A binder for this site on Protein Mpv17 from Aphanomyces faces a mixed surface: aliphatic and aromatic side chains spread over several helices, interspersed with charged residues and loops. The starting design, a 94-residue minibinder, meets it with two helices. All structures and binding outcomes here are computed, and none is measured in an experiment.

Target sequence: MRFRRPVFVRRLQSLASQTLYTSRARTWTSQYSTLLAKYPLLTKTLTSAALAGVGDIVCQLAIEDADAIDFRRLSVFTAVGGAYIAPLLHVSYGMLNRMFVGVTTTAVLQRVAVDQLVLTPAFFVSYFALMQTLSPTNVTIEDKLRQEWWPTVQANWIVWVPAQLLNFRFIRPSYQVLFSNVVSLFWNAYMSFVSHNEGATASRPHDSAARPP

Starting binder: SDDDLEELKEQLRRLLGFFIPIYEEFHEGLQRLLPEIQQELAEAEAKIEADPGDEEAQEEAAELRKDIENAREILAHLAMSIGMMQAMLAAANQ

The predicted pose of the binder on its target:
């Protein structure tokens, strides 16, 4: 990997920053917050699709140093982010808020505990099963889960538990969604790496055929 | 129902009005960046033509060819995404 040579990635980062600054930066957080409050599912769907797409681009260019971006992989990862992950999380958080009513320290801790200890591990089982179906590698779903499920659950806790604590303790409520979206960008790049690198590019006849003695 | 359909159409108009311009601005910016990369590649190729043993120029040209191909794939993804959003917006305005 040539650290001086990700000039293209830095050009893309600069262009993305310029785009957001030019495009309504002054009222962006207010507009976005209004849309999120009024149209939560569709706003989360479009946001999650965009963050997944950017995350996979970052993964392919900055982490994998791809010669050419895999268009199908990018499209699948984008679609899963929007059509699967966002609706599933929307329903999950709605369920948690009905189960653990209130804003007391106890109610908040109960929601976090169920989310992180029950819903999150279950989510990653379904996620890897779906990703192996849509972007298969040379392993079965069971082998993918054995290889990636537990390390991914652990990585999720290491990233999201501290991030949520920082978010709720130090970040003004009006910026808490923006903070989460920034963390989500880096998380999507990591999840793309985990989803595709165990064999995303390793579909060879050798892997599917018996080896000669 | 008709009421649910009209609410969905309003949601699409509002959200696509927010997201489409952001995508279009980035797409246009990347379209303007591509000729700059192509010019850099032409300069690197001229160095190779003048000195075929110039390993630095050969590496630079190889990286720039990768960058051009990656820019084309991102442009294709952006064009597809914008097209899909515009089609959904047109359907919402019927």
């Amino acid at each position: 990997m040539r650290f001086r040579r990700p000039v293209f990635v830095r050009r893309l980062q600069s262009l993305a920053s310029q785009t957001l600054y030019t495009s309504r930066a002054r009222t962006w957080t207010s507009q976005y917050s209004t849309l999120l409050a009024k149209y939560p599912l569709l706003t989360k769907t479009l946001t999650s699709a965009a963050l997944a797409g950017v995350g996979d681009i970052v993964c392919q260019l900055a982490i994998e140093d791809a010669d050419a971006i895999d268009f199908r992989r990018l499209s699948v990862f984008t679609a899963v982010g929007g059509a699967y992950i966002a609706p599933l999380l929307h329903v999950s958080y709605g369920m948690l808020n009905r189960m653990f009513v209130g804003v007391t320290t106890t109610a908040v801790l109960q929601r976090v505990a169920v989310d992180q200890l029950v819903l999150t591990p279950a989510f990653f089982v379904s996620y890897f099963a779906l990703m192996q179906t849509l972007s298969p590698t040379n392993v079965t779903i069971e082998d993918k889960l054995r290889q990636e499920w537990w390390p991914t659950v652990q990585a999720n806790w290491i990233v999201w538990v501290p991030a949520q604590l920082l978010n709720f303790r130090f970040i003004r409520p009006s910026y808490q969604v923006l903070f989460s979206n920034v963390v989500s960008l880096f998380w999507n790049a990591y999840m793309s790496f985990v989803s595709h690198n165990e064999g995303a590019t390793a579909s060879r006849p050798h892997d599917s055929a018996a080896r000669p003695p | 129902s008709d009421d649910d359909l009209e609410e969905l159409k309003e949601q699409l108009r509002r959200l696509l009005g927010f997201f489409i311009p952001i995508y279009e601005e980035f797409h246009e910016g990347l379209q303007r960046l591509l000729p700059e990369i192509q010019q850099e590649l032409a300069e690197a190729e001229a160095k190779i033509e003048a000195d075929p043993g110039d390993e630095e120029a050969q590496e630079e040209a190889a990286e720039l060819r990768k960058d051009i191909e990656n820019a084309r794939e991102i442009l294709a993804h952006l064009a597809m995404s914008i097209g899909m959003m515009q089609a959904m917006l047109a359907a919402a305005n019927q």

## Variant L15F

Can the binder edit L15F be regarded as beneficial for engaging the target?

Prediction: No, it is highly detrimental. Binder L15 nestles among target L35, L42, T43 and L46, whereas the phenylalanine variant has no reliable placement. A rigid ring probably does not fit the space that leucine fills.

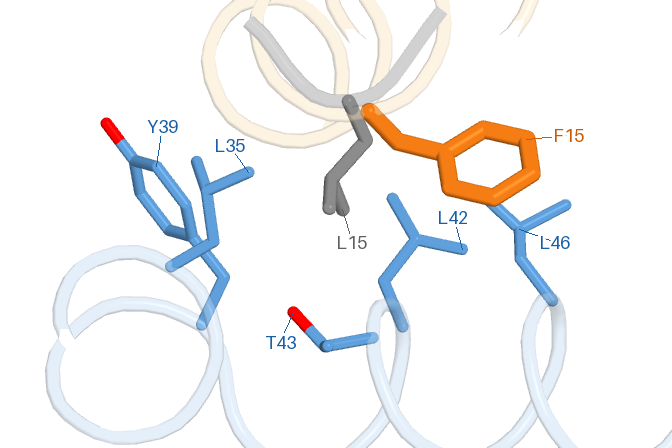
L15F overlaid on the earlier pose, with the old side chain gray, the new one orange and target L35, Y39, L42, T43 and L46 blue. The close-ups each come from a single predicted structure, whose polar contacts are dashed; the text goes by what most predictions agree on, which may be fewer bonds.

## Variant F26D

What does F26D do to affinity for the target?

Prediction: It lowers it sharply. Binder F26 rests against target L15, A16 and T19, and with aspartate no convincing complex forms. The likely cost is pulling a charge out of water onto a largely nonpolar patch.

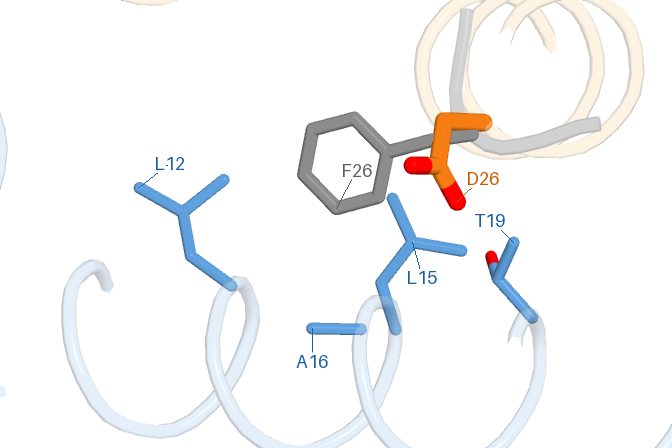
F26D overlaid on the earlier pose, beside target L12, L15, A16 and T19.

## Variant E73I

Is it true, as my colleague thinks, that E73I weakens binding?

Prediction: No, this variant binds more strongly. Glutamate touches only target I69, while isoleucine reaches both I69 and F71, plausibly suiting these hydrophobic neighbours better. Binder N70 also gains a hydrogen bond to the backbone of target D67. E73I is carried forward.

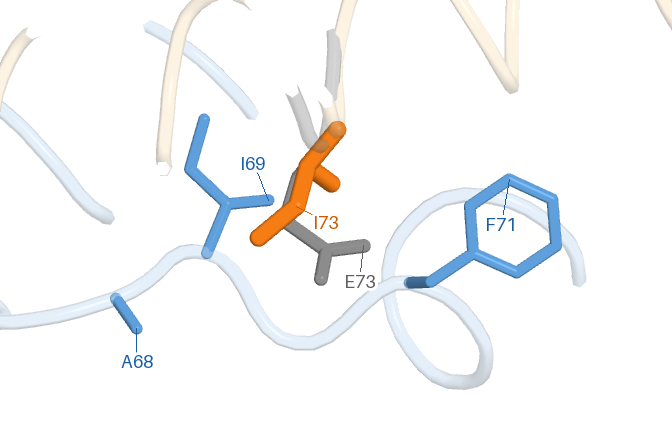
E73I beside target A68, I69 and F71.

## Variant Q11F

Can the Q11F variant out-bind the best design so far?

Prediction: No, it falls far short. Binder Q11 lies against target Y39 and L42, but with phenylalanine the binder's position becomes uncertain. This spot may need glutamine's flexibility or its polar tip.

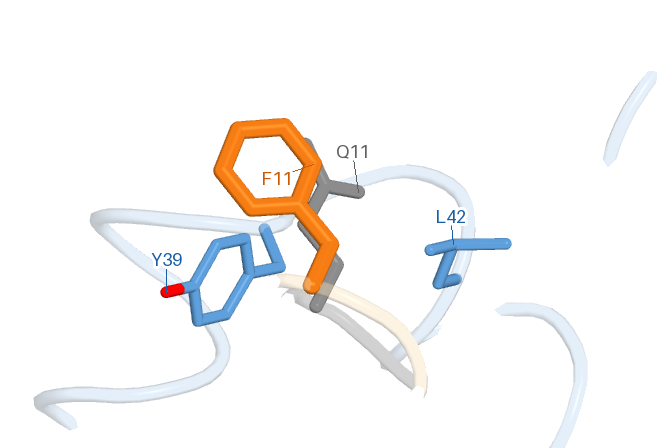
Q11F beside target Y39 and L42.

## Variant E59D

Does E59D help the binder engage the target?

Prediction: No, it is inconsequential. Neither acid makes a lasting contact with the target, so shortening the side chain while keeping its charge presumably matters little. Glutamate stays.

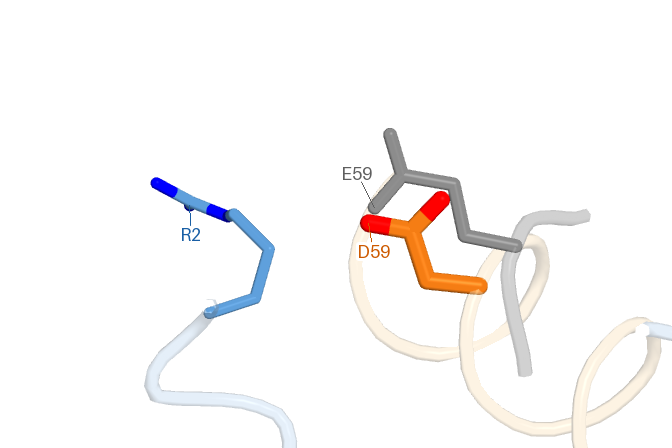
E59D shown with target R2.

## Variant R14W

How does R14W affect affinity?

Prediction: It leaves it about unchanged. Binder R14 leans on target Y39, close to the like charge of target K38. Tryptophan keeps the Y39 contact and removes that charge, which apparently is not enough to help. The edit is set aside.

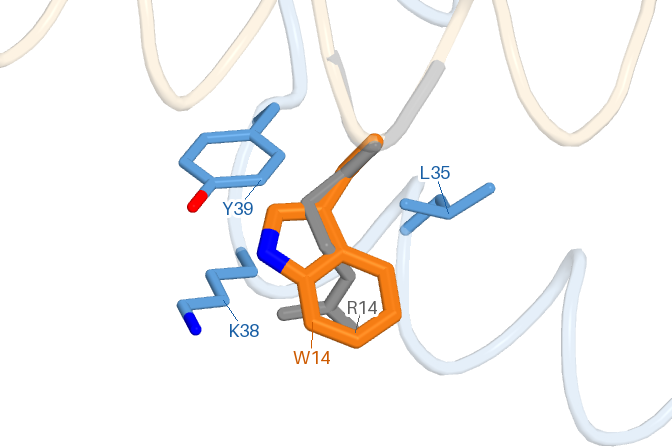
R14W beside target L35, K38 and Y39.

## Variant E25Y

My colleague expects E25Y to bind more poorly than the best design so far. Does it?

Prediction: Yes, much more poorly. Binder E25 touches target S23, and the tyrosine variant cannot be placed with confidence. Added bulk or lost charge could be responsible, but that contact alone does not explain so large a drop.

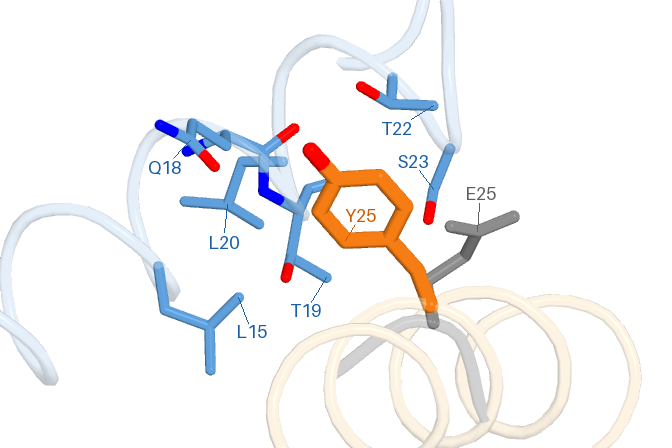
E25Y overlaid on the earlier pose, near target Q18, T19, T22 and S23.

## Variant A76M

Can A76M give tighter binding than the best design so far?

Prediction: No, it ties. Alanine only grazes target F71, while methionine settles against it. Elsewhere, binder E63 loses contact with target R4. The extra packing brings no apparent net gain, and alanine stays.

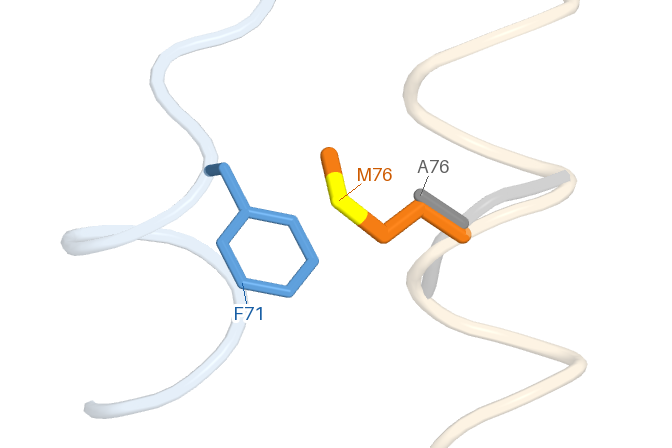
A76M beside target F71.

## Variant I74M

Can I74M be counted as beneficial for binding?

Prediction: No, it is strongly detrimental. Binder I74 fits among target L12, I57 and I69, and methionine leaves the complex poorly defined. Both residues are hydrophobic, which suggests that isoleucine's compact, branched shape matters.

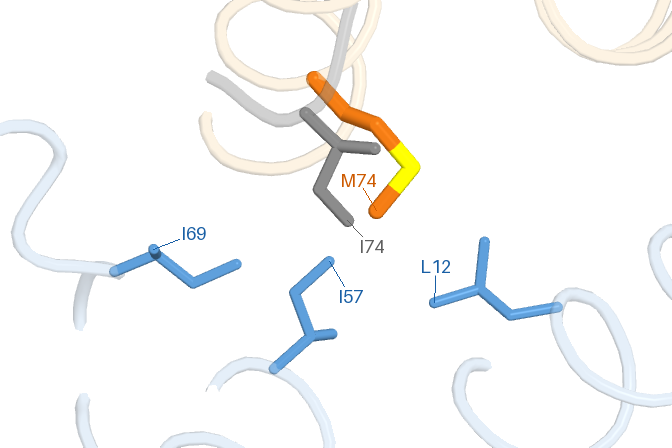
I74M overlaid on the earlier pose, among target L12, I57 and I69.

## Variant N70R

What happens to affinity with N70R?

Prediction: It drops steeply. Binder N70 contacts target L61, A68 and I69 and hydrogen-bonds to the target backbone at D67 and I69. With arginine, no dependable binding arrangement emerges. Its side chain is probably too long to reproduce those close bonds to the loop.

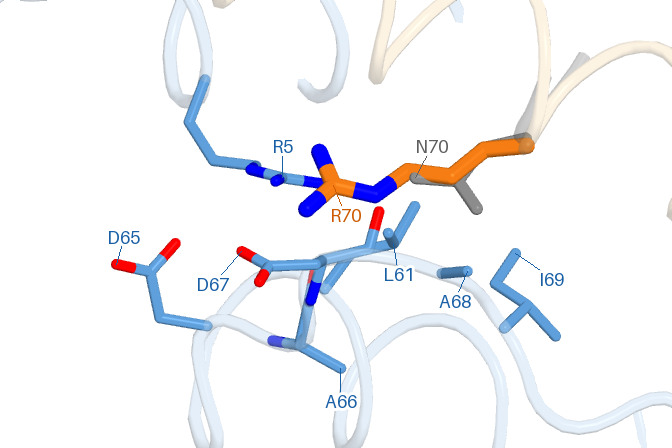
N70R overlaid on the earlier pose, near target L61, D67, A68 and I69.

## Variant L30Y

Is my colleague justified in thinking that L30Y binds more weakly?

Prediction: Yes, by a wide margin. Binder L30 meets target L15, leucine against leucine, while the tyrosine variant finds no clear seat. A larger ring with a polar hydroxyl may be hard to accommodate in this nonpolar contact.

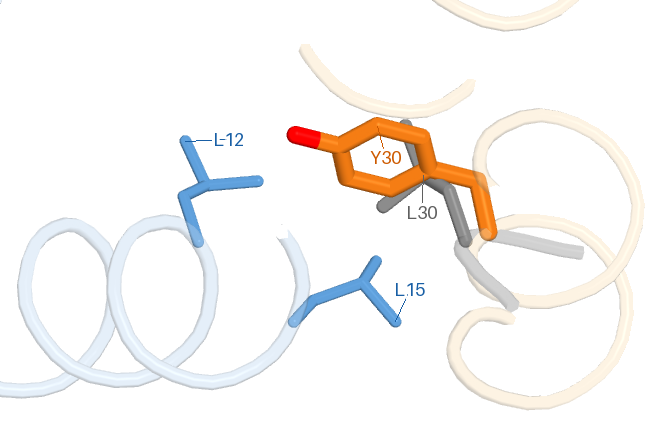
L30Y overlaid on the earlier pose, beside target L12 and L15.

## Variant K66R

Can the K66R variant out-bind the best design so far?

Prediction: No, the two are about level. Binder K66 forms a salt bridge with target D67 and lies near target R5. Arginine still touches target D67, without the bridge, and lies near target R4. It seems to trade one positive neighbour for another, and lysine is kept.

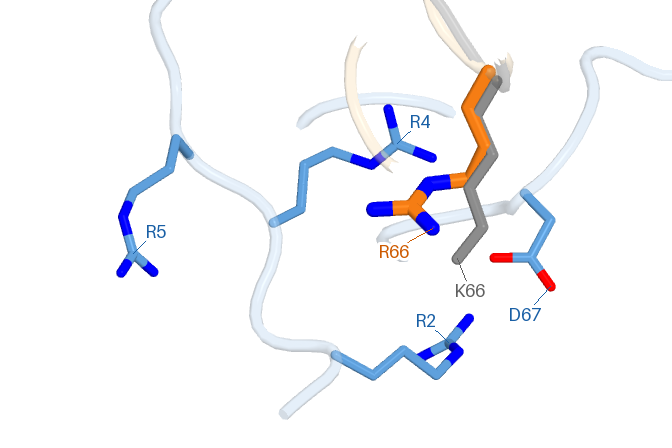
K66R with target R2, R4, R5 and D67.

## Variant E63D

Is E63D beneficial for engaging the target?

Prediction: Yes, it is beneficial. Binder E63 rests on target R4, which the shorter aspartate only brushes. Binder K66 is also no longer close to target R5, but that happens in variants that tie, too. The contacts therefore leave the gain unexplained. E63D is carried forward with E73I.

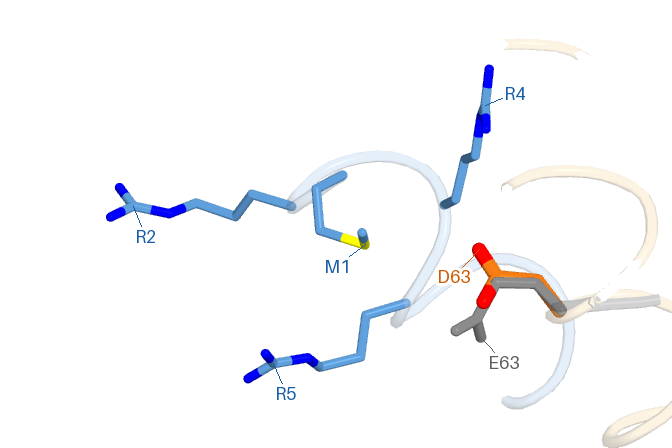
E63D with target M1, R2, R4 and R5.

## Variant I73A

What does I73A do to affinity?

Prediction: It lowers it. Alanine keeps isoleucine's contact with target I69 but loses F71, and binder N70 loses its hydrogen bond to the backbone of target D67. Together with E73I, this suggests that the position benefits from a hydrophobic side chain large enough to span I69 and F71. Isoleucine stays.

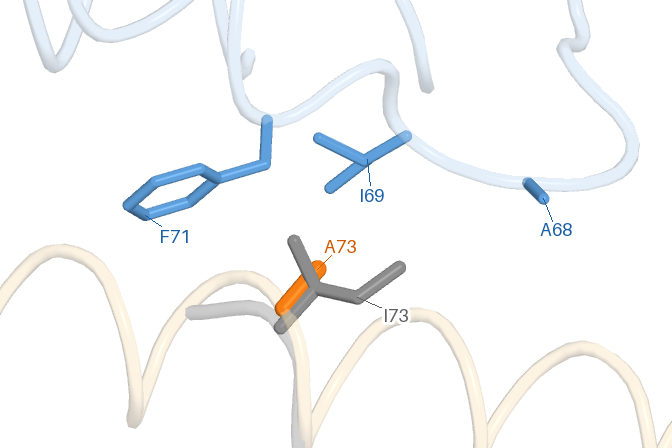
I73A beside target A68, I69 and F71.

## Variant E59K

Does E59K bind more poorly than the best design so far, as my colleague suspects?

Prediction: Yes, it does. Neither residue holds a stable contact with the target, so direct contacts offer no explanation. Since aspartate is tolerated here, lysine may suffer longer-range repulsion from the target's arginine-rich N-terminus.

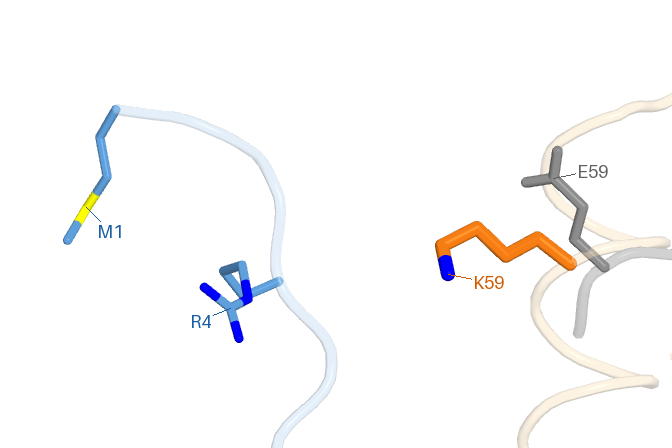
E59K shown with target M1 and R4.

## Variant R14D

Can R14D bind more tightly than the best design so far?

Prediction: Yes, it can. Where arginine sets a like charge beside target K38, aspartate forms a salt bridge. It also keeps the contact with target Y39 and adds a hydrogen bond to it. Because neutral tryptophan only ties, these new polar interactions probably account for the gain. R14D is carried forward.

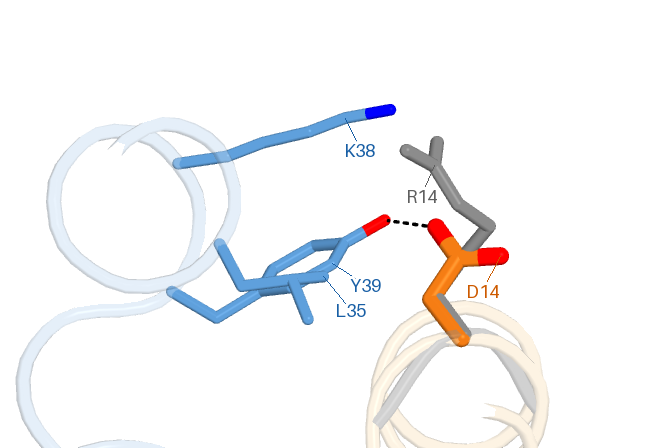
R14D beside target L35, K38 and Y39.

## Variant F26A

Can F26A be regarded as beneficial for binding?

Prediction: No, it is inconsequential. Alanine gives up the ring's contacts with target L15 and A16, while binder E25 gains a salt bridge with target R24 and a contact with target W28, perhaps in compensation. The large loss with F26D thus seems to reflect the added charge more than the missing ring. Phenylalanine is kept.

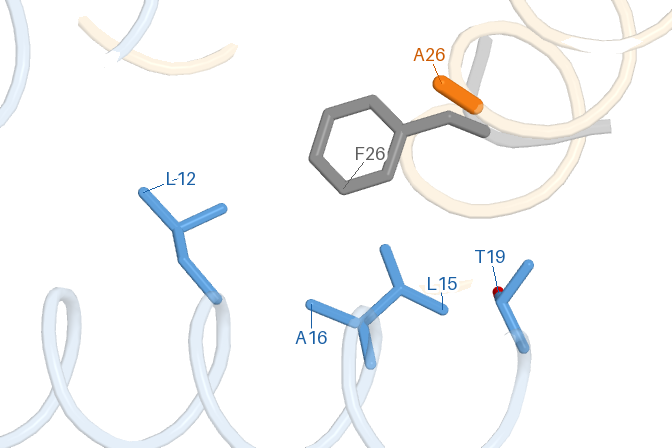
F26A beside target L12, L15, A16 and T19.

## What does this target want from a binder?

The best design overall combines R14D, E63D and E73I and is predicted to bind far better than the start.

Final binder: SDDDLEELKEQLRDLLGFFIPIYEEFHEGLQRLLPEIQQELAEAEAKIEADPGDEEAQEEAADLRKDIENARIILAHLAMSIGMMQAMLAAANQ

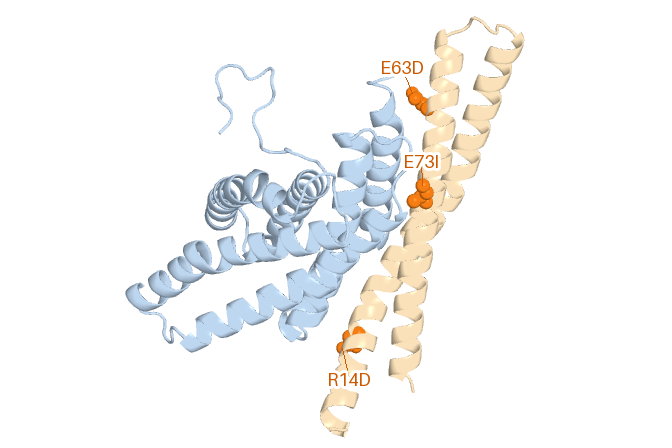
The final complex, with the target pale blue, the binder pale orange and the side chains that differ from the start as orange spheres.

On the binder's first helix, the predictions favor leucines at 15 and 30 against nonpolar target residues, glutamine at 11, glutamate at 25, and aspartate at 14 facing target K38 and Y39. Position 26 accepts phenylalanine or alanine. Binder F18, against target W28 and Y32, and binder E40, paired with target R11, also belong to the modelled interface, though no variant tests them.

On the second helix, they favor asparagine at 70 to bond with the target's loop backbone, and isoleucines at 73 and 74 around target I69. Aspartate is preferred at 63, where it forms a salt bridge with target R4 in the final model. Either acid serves at 59, lysine or arginine at 66, and alanine or methionine at 76.

The predictions argue against phenylalanine at binder positions 11 and 15, tyrosine at 25 and 30, aspartate at 26, lysine at 59, arginine at 70 and methionine at 74. Overall, they favor matched shape and charge over added bulk.